Target: LysM domain protein, from Bacillota.
Target sequence: MTNLRFKEYVFRHNPARLKVSRCQKVSRSCCYGVGEHLQLLGNGLTVVEGEGELFGVDALEQFCALQKLAGQGAGLLSGAGLEPMQAVLEEVEMVGVGGQELVEYRVRFVEERKAKGWS
Starting binder sequence: MSARRVRRIARRYFPAGNVRVNARYAYVSVDFPRPVRNPEFEGAPDIFWDEDFRRYIIDYRLVRSARRLRRLLRALARAA

In silico complex, binder last:
């Protein structure tokens, strides 16, 4: 399993937890004489959430580099067994610090999809 | 660049079985036996080695020009 990467940023250690989720958006309607049916409004976006620790004398610098990417728009998220996808780093959170050489973090990546039907 | 143009350019350097274009996520993948040592790839945001699938990934939204895309592909082809 390779290290997680987002654009030029490579996690030196993969997140201890990595959650991939997606929900489908539907509407429910009842038509008189036809019965109930579901209309698919479109697939929800893939969300990748990670939490873990950054290690080393430069742990805070690692976090700051990650935080800087959160302000820069979409890029490819890949590694850790994931097929590459375009994603936005939606959230970067410092959960805690353990001395000078440990930063606990959470990240949330959201798929960037070209909107179909918005034009 | 459109996926069609990117695919046309990539097919000049690699057979169809070795190169694929993902239009949904705007990348080219090139199957490769091993990573290539090339200073131009180091730290670059638009090309990287994907060890899990043993391939190079080129983000052609970030490449931004056909000239750069050809240069990256040519560098890979010379190392093949």
């Amino acid at each position: 399993m390779t290290n997680l990467r987002f654009k030029e940023y490579v996690f030196r250690h993969n997140p201890a937890r990595l959650k991939v989720s997606r929900c489908q958006k539907v509407s429910r309607s009842c038509c008189y004489g036809v019965g109930e049916h579901l209309q698919l409004l479109g697939n929800g976006l893939t969300v990748v959430e990670g939490e873990g620790e950054l290690f080393g004398v430069d742990a805070l610098e690692q976090f700051c580099a990650l935080q800087k990417l959160a302000g820069q728009g979409a890029g490819l998220l890949s590694g850790a067994g994931l097929e590459p996808m375009q994603a936005v780093l939606e959230e970067v959170e410092m959960v805690g610090v353990g001395g000078q050489e440990l930063v606990e973090y959470r990240v949330r990546f959201v798929e960037e999809r070209k909107a179909k039907g918005w034009s | 660049m459109s996926a069609r143009r990117v695919r046309r350019i990539a097919r000049r350097y690699f057979p169809a079985g070795n190169v694929r274009v993902n239009a949904r996520y705007a990348y080219v993948s090139v199957d490769f036996p091993r990573p290539v040592r090339n200073p131009e790839f180091e730290g670059a945001p638009d090309i990287f080695w994907d060890e899990d699938f043993r391939r190079y990934i080129i983000d052609y939204r970030l490449v931004r020009s056909a000239r750069r895309l050809r240069r990256l592909l040519r560098a890979l082809a010379r190392a093949a």
Everything here is computed, not measured: the structures are modelled, and each outcome is an in silico prediction of binding, read from how favorably a model rates the interface.

## Candidate 1: S29A

Problem: The starting design serves as the first baseline. Sort S29A into one of three bins: stronger binder, weaker binder, or no change.

Solution: No change, by prediction; the baseline stays as it is. S29 lies on strand 2 of the binder and has no steady contact with the target. A29 has none either. Swapping a small polar side chain for a smaller nonpolar one, away from the target, probably leaves the interface little to notice.

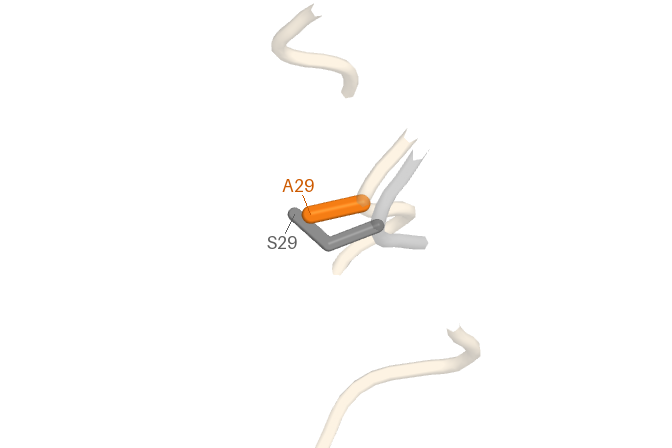
S29A on the binder, old side chain in gray and new one in orange; no target residue, which would be blue, is close enough to be drawn. These views use one predicted model apiece and draw its polar contacts as dashes; the text goes by what most predictions agree on, which may be fewer bonds.

## Candidate 2: G43H + F48E

Problem: Statement: G43H + F48E would impair recognition of the target. True?

Solution: True, recognition is predicted to be impaired, and the baseline is kept. In the baseline, G43 sits in a loop and makes only slight contact with the target's E8. F48, on strand 3, rests against the target's R5, L76 and S78. With both changes made, the model finds no reliable placement for either side chain. A likely reason is that a charged glutamate cannot replace the greasy surface phenylalanine offers L76. The two changes came together, though, so the share of each is unknown.

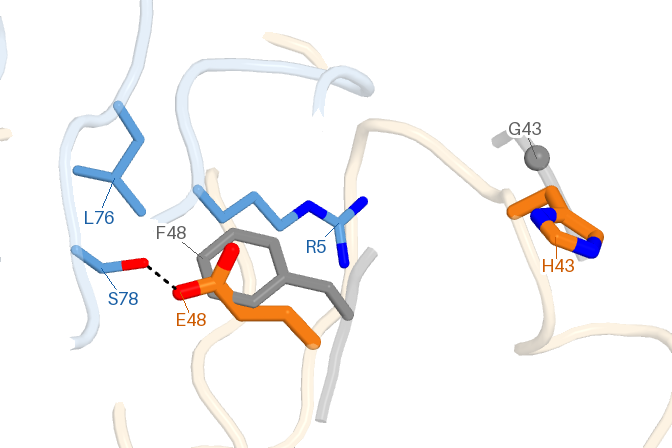
G43H + F48E, with the target's R5, L76 and S78.

## Candidate 3: Y27D

Problem: Does the Y27D variant lose affinity for the target?

Solution: Yes, affinity is predicted to be lost, and the change is dropped. Y27 is on strand 2, where its ring lies against the target's L76 and P84. D27 has no placement the model trusts. Here a single change is tested alone, so the loss belongs to it. Aspartate is small and charged, and it presumably gives up the aromatic contact without offering L76 or P84 anything they can use.

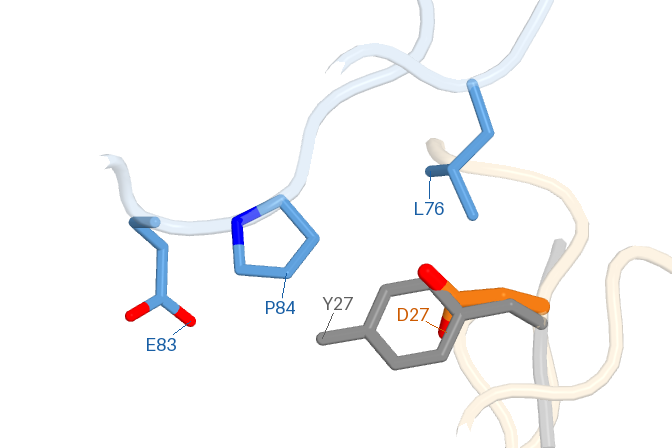
Y27D, with the target's L76, E83 and P84.

## Candidate 4: D59F + R61K

Problem: For my report I need a short answer, if you would be so kind: what is the expected effect of D59F + R61K on binding?

Solution: Expected to diminish binding, so the baseline stands. D59, on strand 4, touches the target's L76 and hydrogen-bonds to Q86. R61, in the loop beyond, lies against Q86 and forms a salt bridge with E112. Neither new side chain is placed with confidence. Phenylalanine cannot make the side-chain hydrogen bond that aspartate can, which may be part of the cost. Lysine keeps the positive charge of arginine, but the pair does not show whether R61K is harmless.

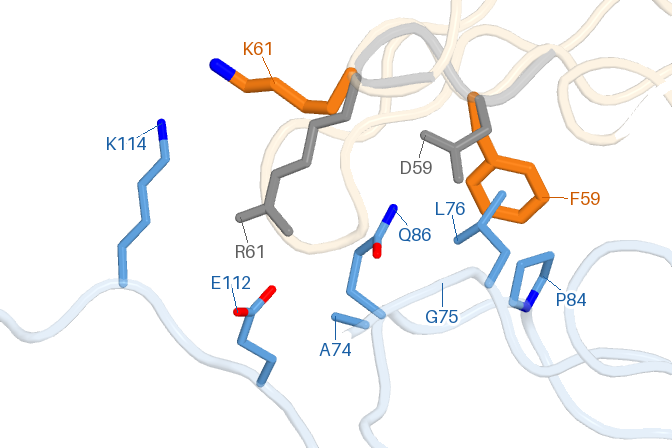
D59F + R61K laid onto the earlier design's pose, with the target's A74, G75, L76, P84, Q86, E112 and K114.

## Candidate 5: F48M

Problem: Is the F48M variant worse at binding the target than the baseline?

Solution: Yes, it is predicted to be worse, and F48 stays. This is the strand 3 position that meets the target's R5, L76 and S78, now changed by itself. Methionine is also nonpolar, yet the model cannot settle where M48 goes. Greasiness alone therefore seems not to be enough; the flat aromatic ring may be what this spot uses.

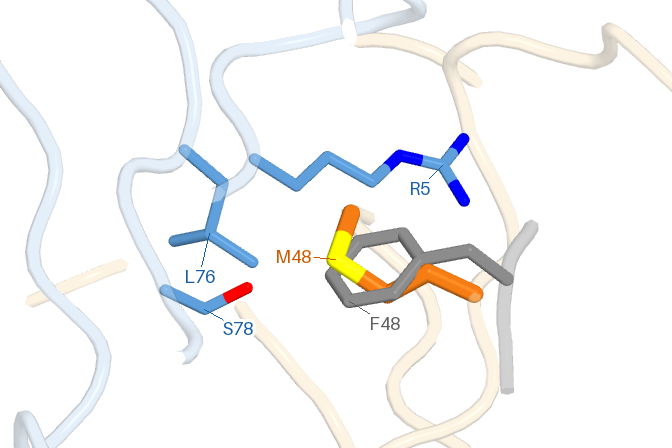
F48M, with the target's R5, L76 and S78.

## Candidate 6: F53L + I57Y

Problem: Sort F53L + I57Y into one of three bins: stronger binder, weaker binder, or no change.

Solution: No change is predicted, and the baseline carries on. F53, in a loop, lies against the target's E83; L53 only grazes it. On strand 4, I57 and its replacement Y57 both rest on P84. Nearby, D50 gains a hydrogen bond to T2, while the D52 side chain loses one to the backbone of G81. Gains and losses may roughly cancel, but a tie between paired changes cannot show that each is neutral alone.

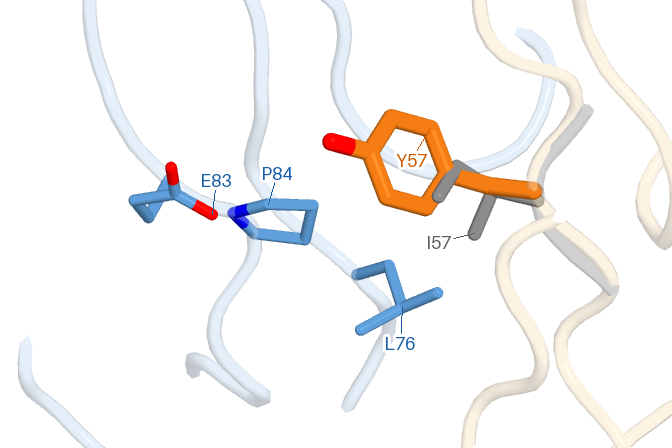
I57Y, one of the two changes, with the target's L76, E83 and P84.

## Candidate 7: R24Q

Problem: Statement: R24Q would impair recognition of the target. True?

Solution: Not true; recognition is predicted to stay steady, and the baseline is unchanged. R24 is a loop residue that forms a salt bridge with the target's E111, but it also sits near two like charges, R22 and R113. Q24 keeps a hydrogen bond to E111. Glutamine has no charge, so it gives up the attraction and the repulsion together, which could explain the even result.

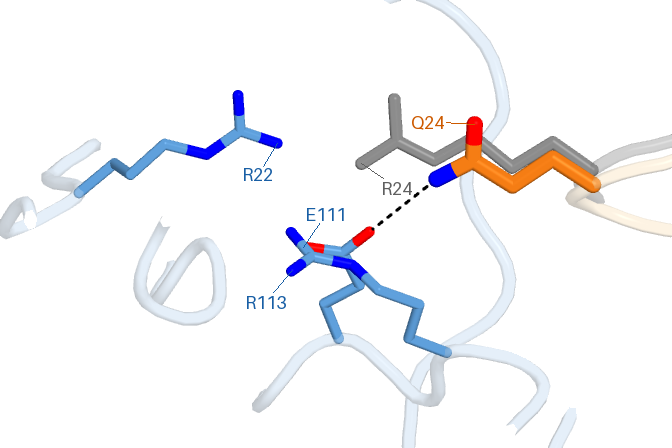
R24Q, with the target's R22, E111 and R113.

## Candidate 8: Y27S + F48I

Problem: Does the Y27S + F48I variant lose affinity for the target?

Solution: Yes, a loss of affinity is predicted, and neither change is kept. Both aromatic residues go at once: Y27, which covers L76 and P84 on the target, and F48, which covers R5, L76 and S78. The model is sure of neither S27 nor I48. Serine is too small to fill a tyrosine's place, and isoleucine has no ring, so less of L76 is probably covered. How the loss divides between them is not shown.

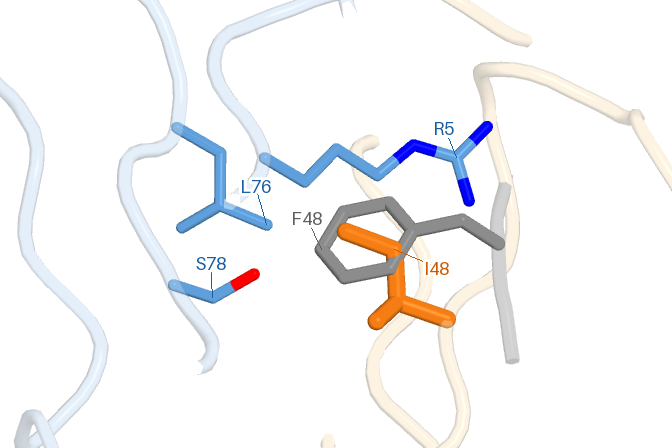
F48I, one of the two changes, with the target's R5, L76 and S78.

## Candidate 9: Y25G

Problem: For my report I need a short answer, if you would be so kind: what is the expected effect of Y25G on binding?

Solution: Expected to have no effect, and the baseline remains. That may surprise the room, because Y25 looks busy: its side chain lies against the target's M85, Q86 and E111 and hydrogen-bonds to E111. Glycine removes all of that. What survives is the hydrogen bond from the residue's own backbone to Q86, which needs no side chain and may be the part that counts. Elsewhere, Y27 gains a hydrogen bond to E83 and I57 loses its contact with P84.

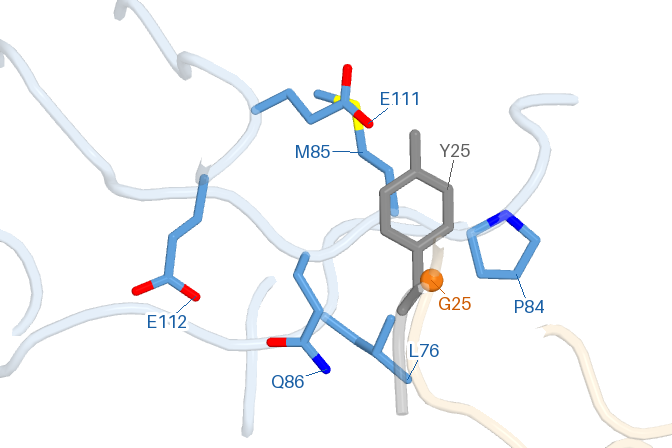
Y25G, with the target's L76, P84, M85, Q86, E111 and E112.

## Candidate 10: R24W + D59Y

Problem: Is the R24W + D59Y variant worse at binding the target than the baseline?

Solution: Yes, the prediction is worse, and the baseline holds. R24 pairs with the target's E111, while D59 touches L76 and hydrogen-bonds to Q86. Neither W24 nor Y59 gets a dependable position. Tryptophan carries no charge to answer E111, a plausible handicap, but the result belongs to the pair and cannot be pinned on either change.

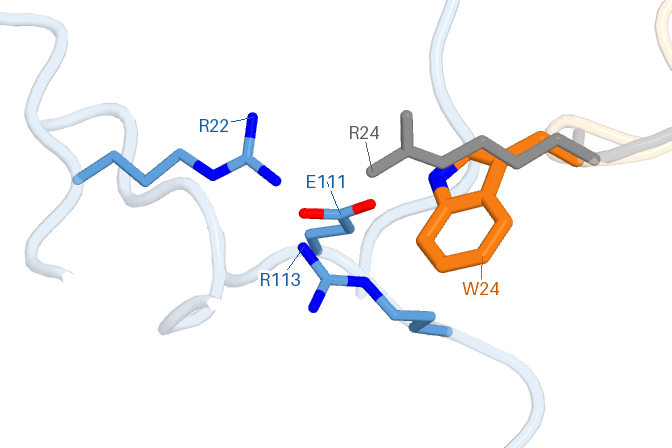
R24W, one of the two changes, laid onto the earlier design's pose, with the target's R22, E111 and R113.

## Candidate 11: F48V

Problem: Sort F48V into one of three bins: stronger binder, weaker binder, or no change.

Solution: Weaker binder, by prediction, so F48 is retained. The phenylalanine again gives up its place against the target's R5, L76 and S78, and V48 is not confidently placed. Valine is nonpolar but much smaller and has no ring, so it likely covers too little of this surface.

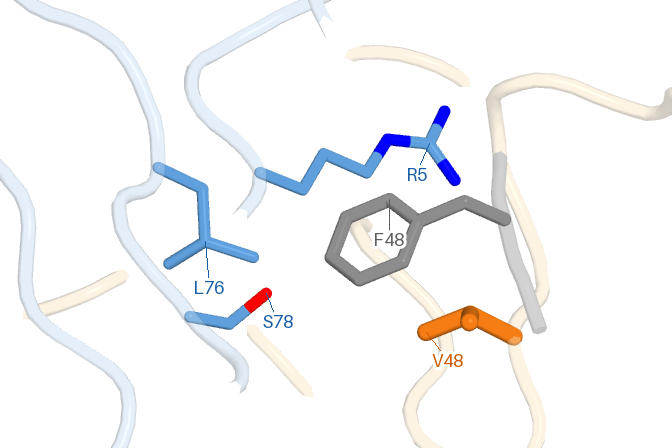
F48V, with the target's R5, L76 and S78.

## Candidate 12: F32M + W49Y

Problem: Statement: F32M + W49Y would impair recognition of the target. True?

Solution: Not true; recognition is predicted to improve, and by a large margin. Both changes are carried forward into a new baseline. F32, in a loop, has no steady target contact before or after. W49, on strand 3, has none either, while Y49 just reaches T2. The clearer shifts are next door: D50 now touches T2 and hydrogen-bonds to it, and the E51 side chain hydrogen-bonds to the backbone of M1. D52 loses its hydrogen bond to T2, and I57 its contact with P84. The changes may act indirectly, by resettling the acidic stretch beside them, but neither can be credited alone.

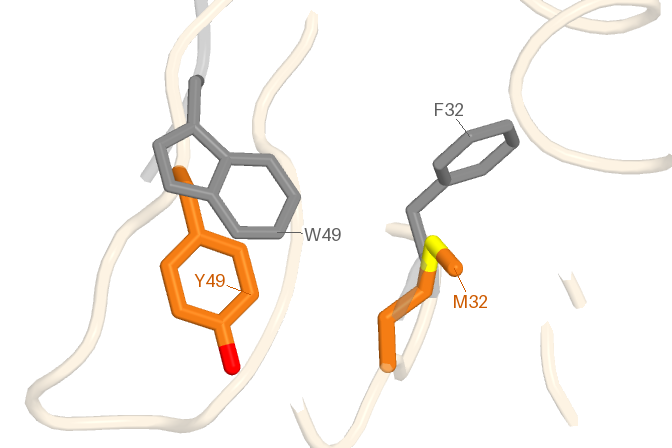
F32M + W49Y; no target residue is close enough to be drawn.

## Candidate 13: F48E + R61Y

Problem: Does the F48E + R61Y variant lose affinity for the target?

Solution: Yes, a large loss of affinity is predicted, and the new baseline stays. In it, F48 rests on the target's T2, R5 and S78, while R61 touches and hydrogen-bonds to Q86 and forms a salt bridge with E112. Neither replacement has a trustworthy pose. R61Y removes the positive charge that faces E112, a likely cost, but F48E came with it and the two cannot be separated.

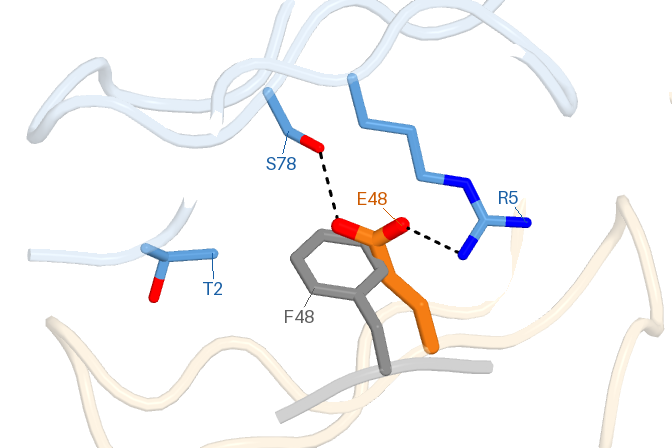
F48E, one of the two changes, with the target's T2, R5 and S78.

## Candidate 14: F53Y

Problem: For my report I need a short answer, if you would be so kind: what is the expected effect of F53Y on binding?

Solution: Expected to diminish binding, and severely; F53 stays. The phenylalanine lies against the target's G81, L82 and E83. Y53 keeps E83 and its side chain gains a hydrogen bond to the backbone of G81, but contact with L82 goes. D50 also loses its contacts with T2, and E51 its hydrogen bond to M1. Tyrosine differs only by a polar hydroxyl, which perhaps disturbs a spot that suits a plain ring.

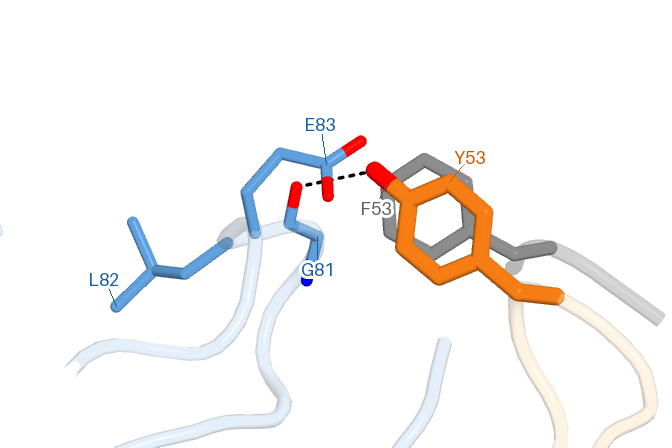
F53Y, with the target's G81, L82 and E83.

## Candidate 15: F14L

Problem: Is the F14L variant worse at binding the target than the baseline?

Solution: No, it is predicted to be better, and F14L joins the baseline. Position 14 is in a loop without steady target contact, as phenylalanine or as leucine. The one listed shift is a loss, the salt bridge between R61 and the target's E112. The contacts therefore do not explain the gain.

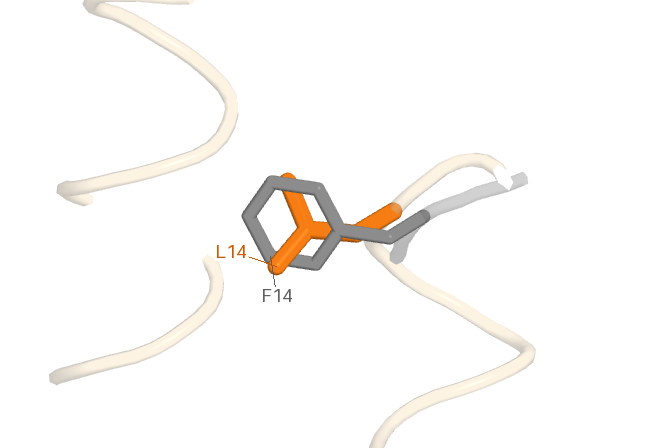
F14L; no target residue is close enough to be drawn.

## Candidate 16: A44E + F48M

Problem: Sort A44E + F48M into one of three bins: stronger binder, weaker binder, or no change.

Solution: Weaker binder, by a large predicted margin, so the baseline is kept. A44, in a loop, hydrogen-bonds to the target's R5 through its backbone, and E44 does the same. F48 touches T2 and R5; M48 is placed this time, but holds only R5. Some contacts are even gained: I47 to R5 through its backbone, the E51 side chain to the backbone of T2, and I57 to P84. The contact list does not account for so large a drop, and the pair leaves the blame undivided.

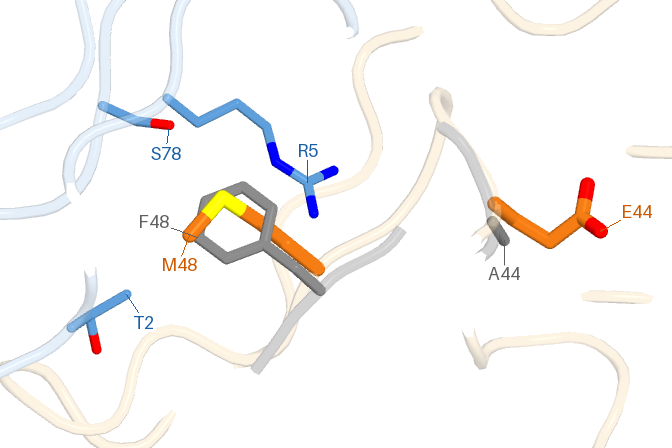
A44E + F48M, with the target's T2, R5 and S78.

## Candidate 17: I57W

Problem: Statement: I57W would impair recognition of the target. True?

Solution: True, recognition is predicted to be badly impaired, and I57 remains. On strand 4, I57 only brushes the target's L76 and P84, whereas W57 lies firmly on P84. Meanwhile F48 lets go of T2, and E51 loses its contacts with M1. Tryptophan is far bulkier than isoleucine, so it may win its own contact at its neighbors' expense.

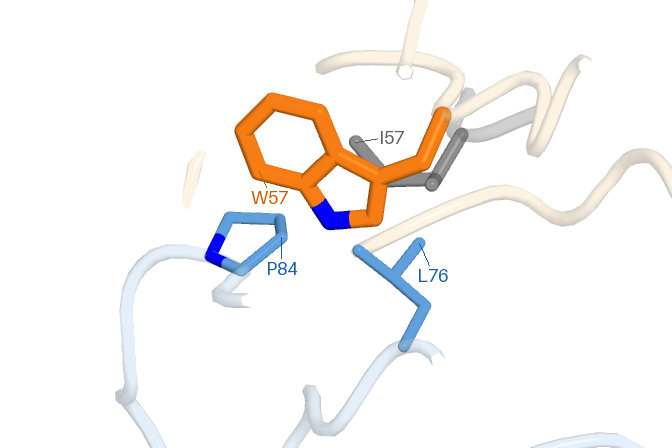
I57W, with the target's L76 and P84.

## What this target wants from a binder

The overall best is the starting design plus F14L, F32M and W49Y, predicted to be far better than the start.
Final binder sequence: MSARRVRRIARRYLPAGNVRVNARYAYVSVDMPRPVRNPEFEGAPDIFYDEDFRRYIIDYRLVRSARRLRRLLRALARAA

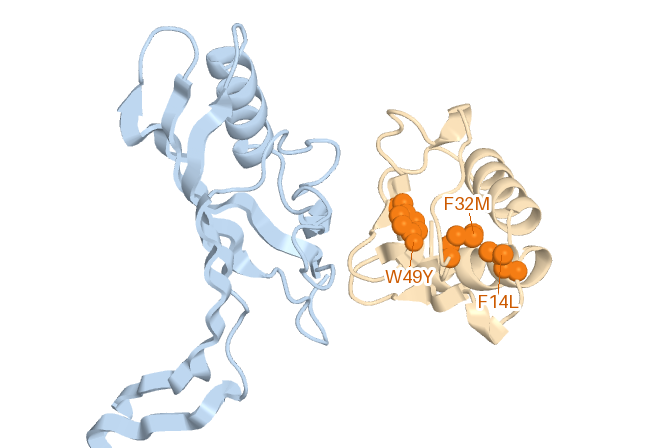
The whole final complex, target in pale blue and binder in pale orange, with the changed side chains F14L, F32M and W49Y as orange spheres.

The predictions favor an aromatic core. Position 48 wants phenylalanine against the target's T2 and R5: methionine and valine each rank lower alone, and isoleucine and glutamate do so in pairs. Position 27 wants its tyrosine over L76 and P84; aspartate fails there alone, and serine fails alongside F48I. Position 53 favors a plain phenylalanine beside G81, L82 and E83. Tyrosine costs a great deal there, while leucine only tied, in an earlier baseline and together with I57Y.

Around that core, charge and polarity matter. R24 faces E111, where glutamine does as well. R55 pairs with E83, and D50, E51 and D52 hold the target's first two residues and G81; none of these four was changed, so their value is inferred from contacts alone. D59 and R61 are best left alone, though they were only ever changed in pairs. At position 25, the backbone bond to Q86 seems to matter more than the side chain, at least in the starting design.

What to avoid, then, is an acid in place of Y27, a smaller or ringless side chain at 48, and tryptophan at 57. Do not judge a change by its own contacts alone, either: W57 gains one and ranks far worse, while the changes at 14, 32 and 49 hardly touch the target and still accompany every predicted gain.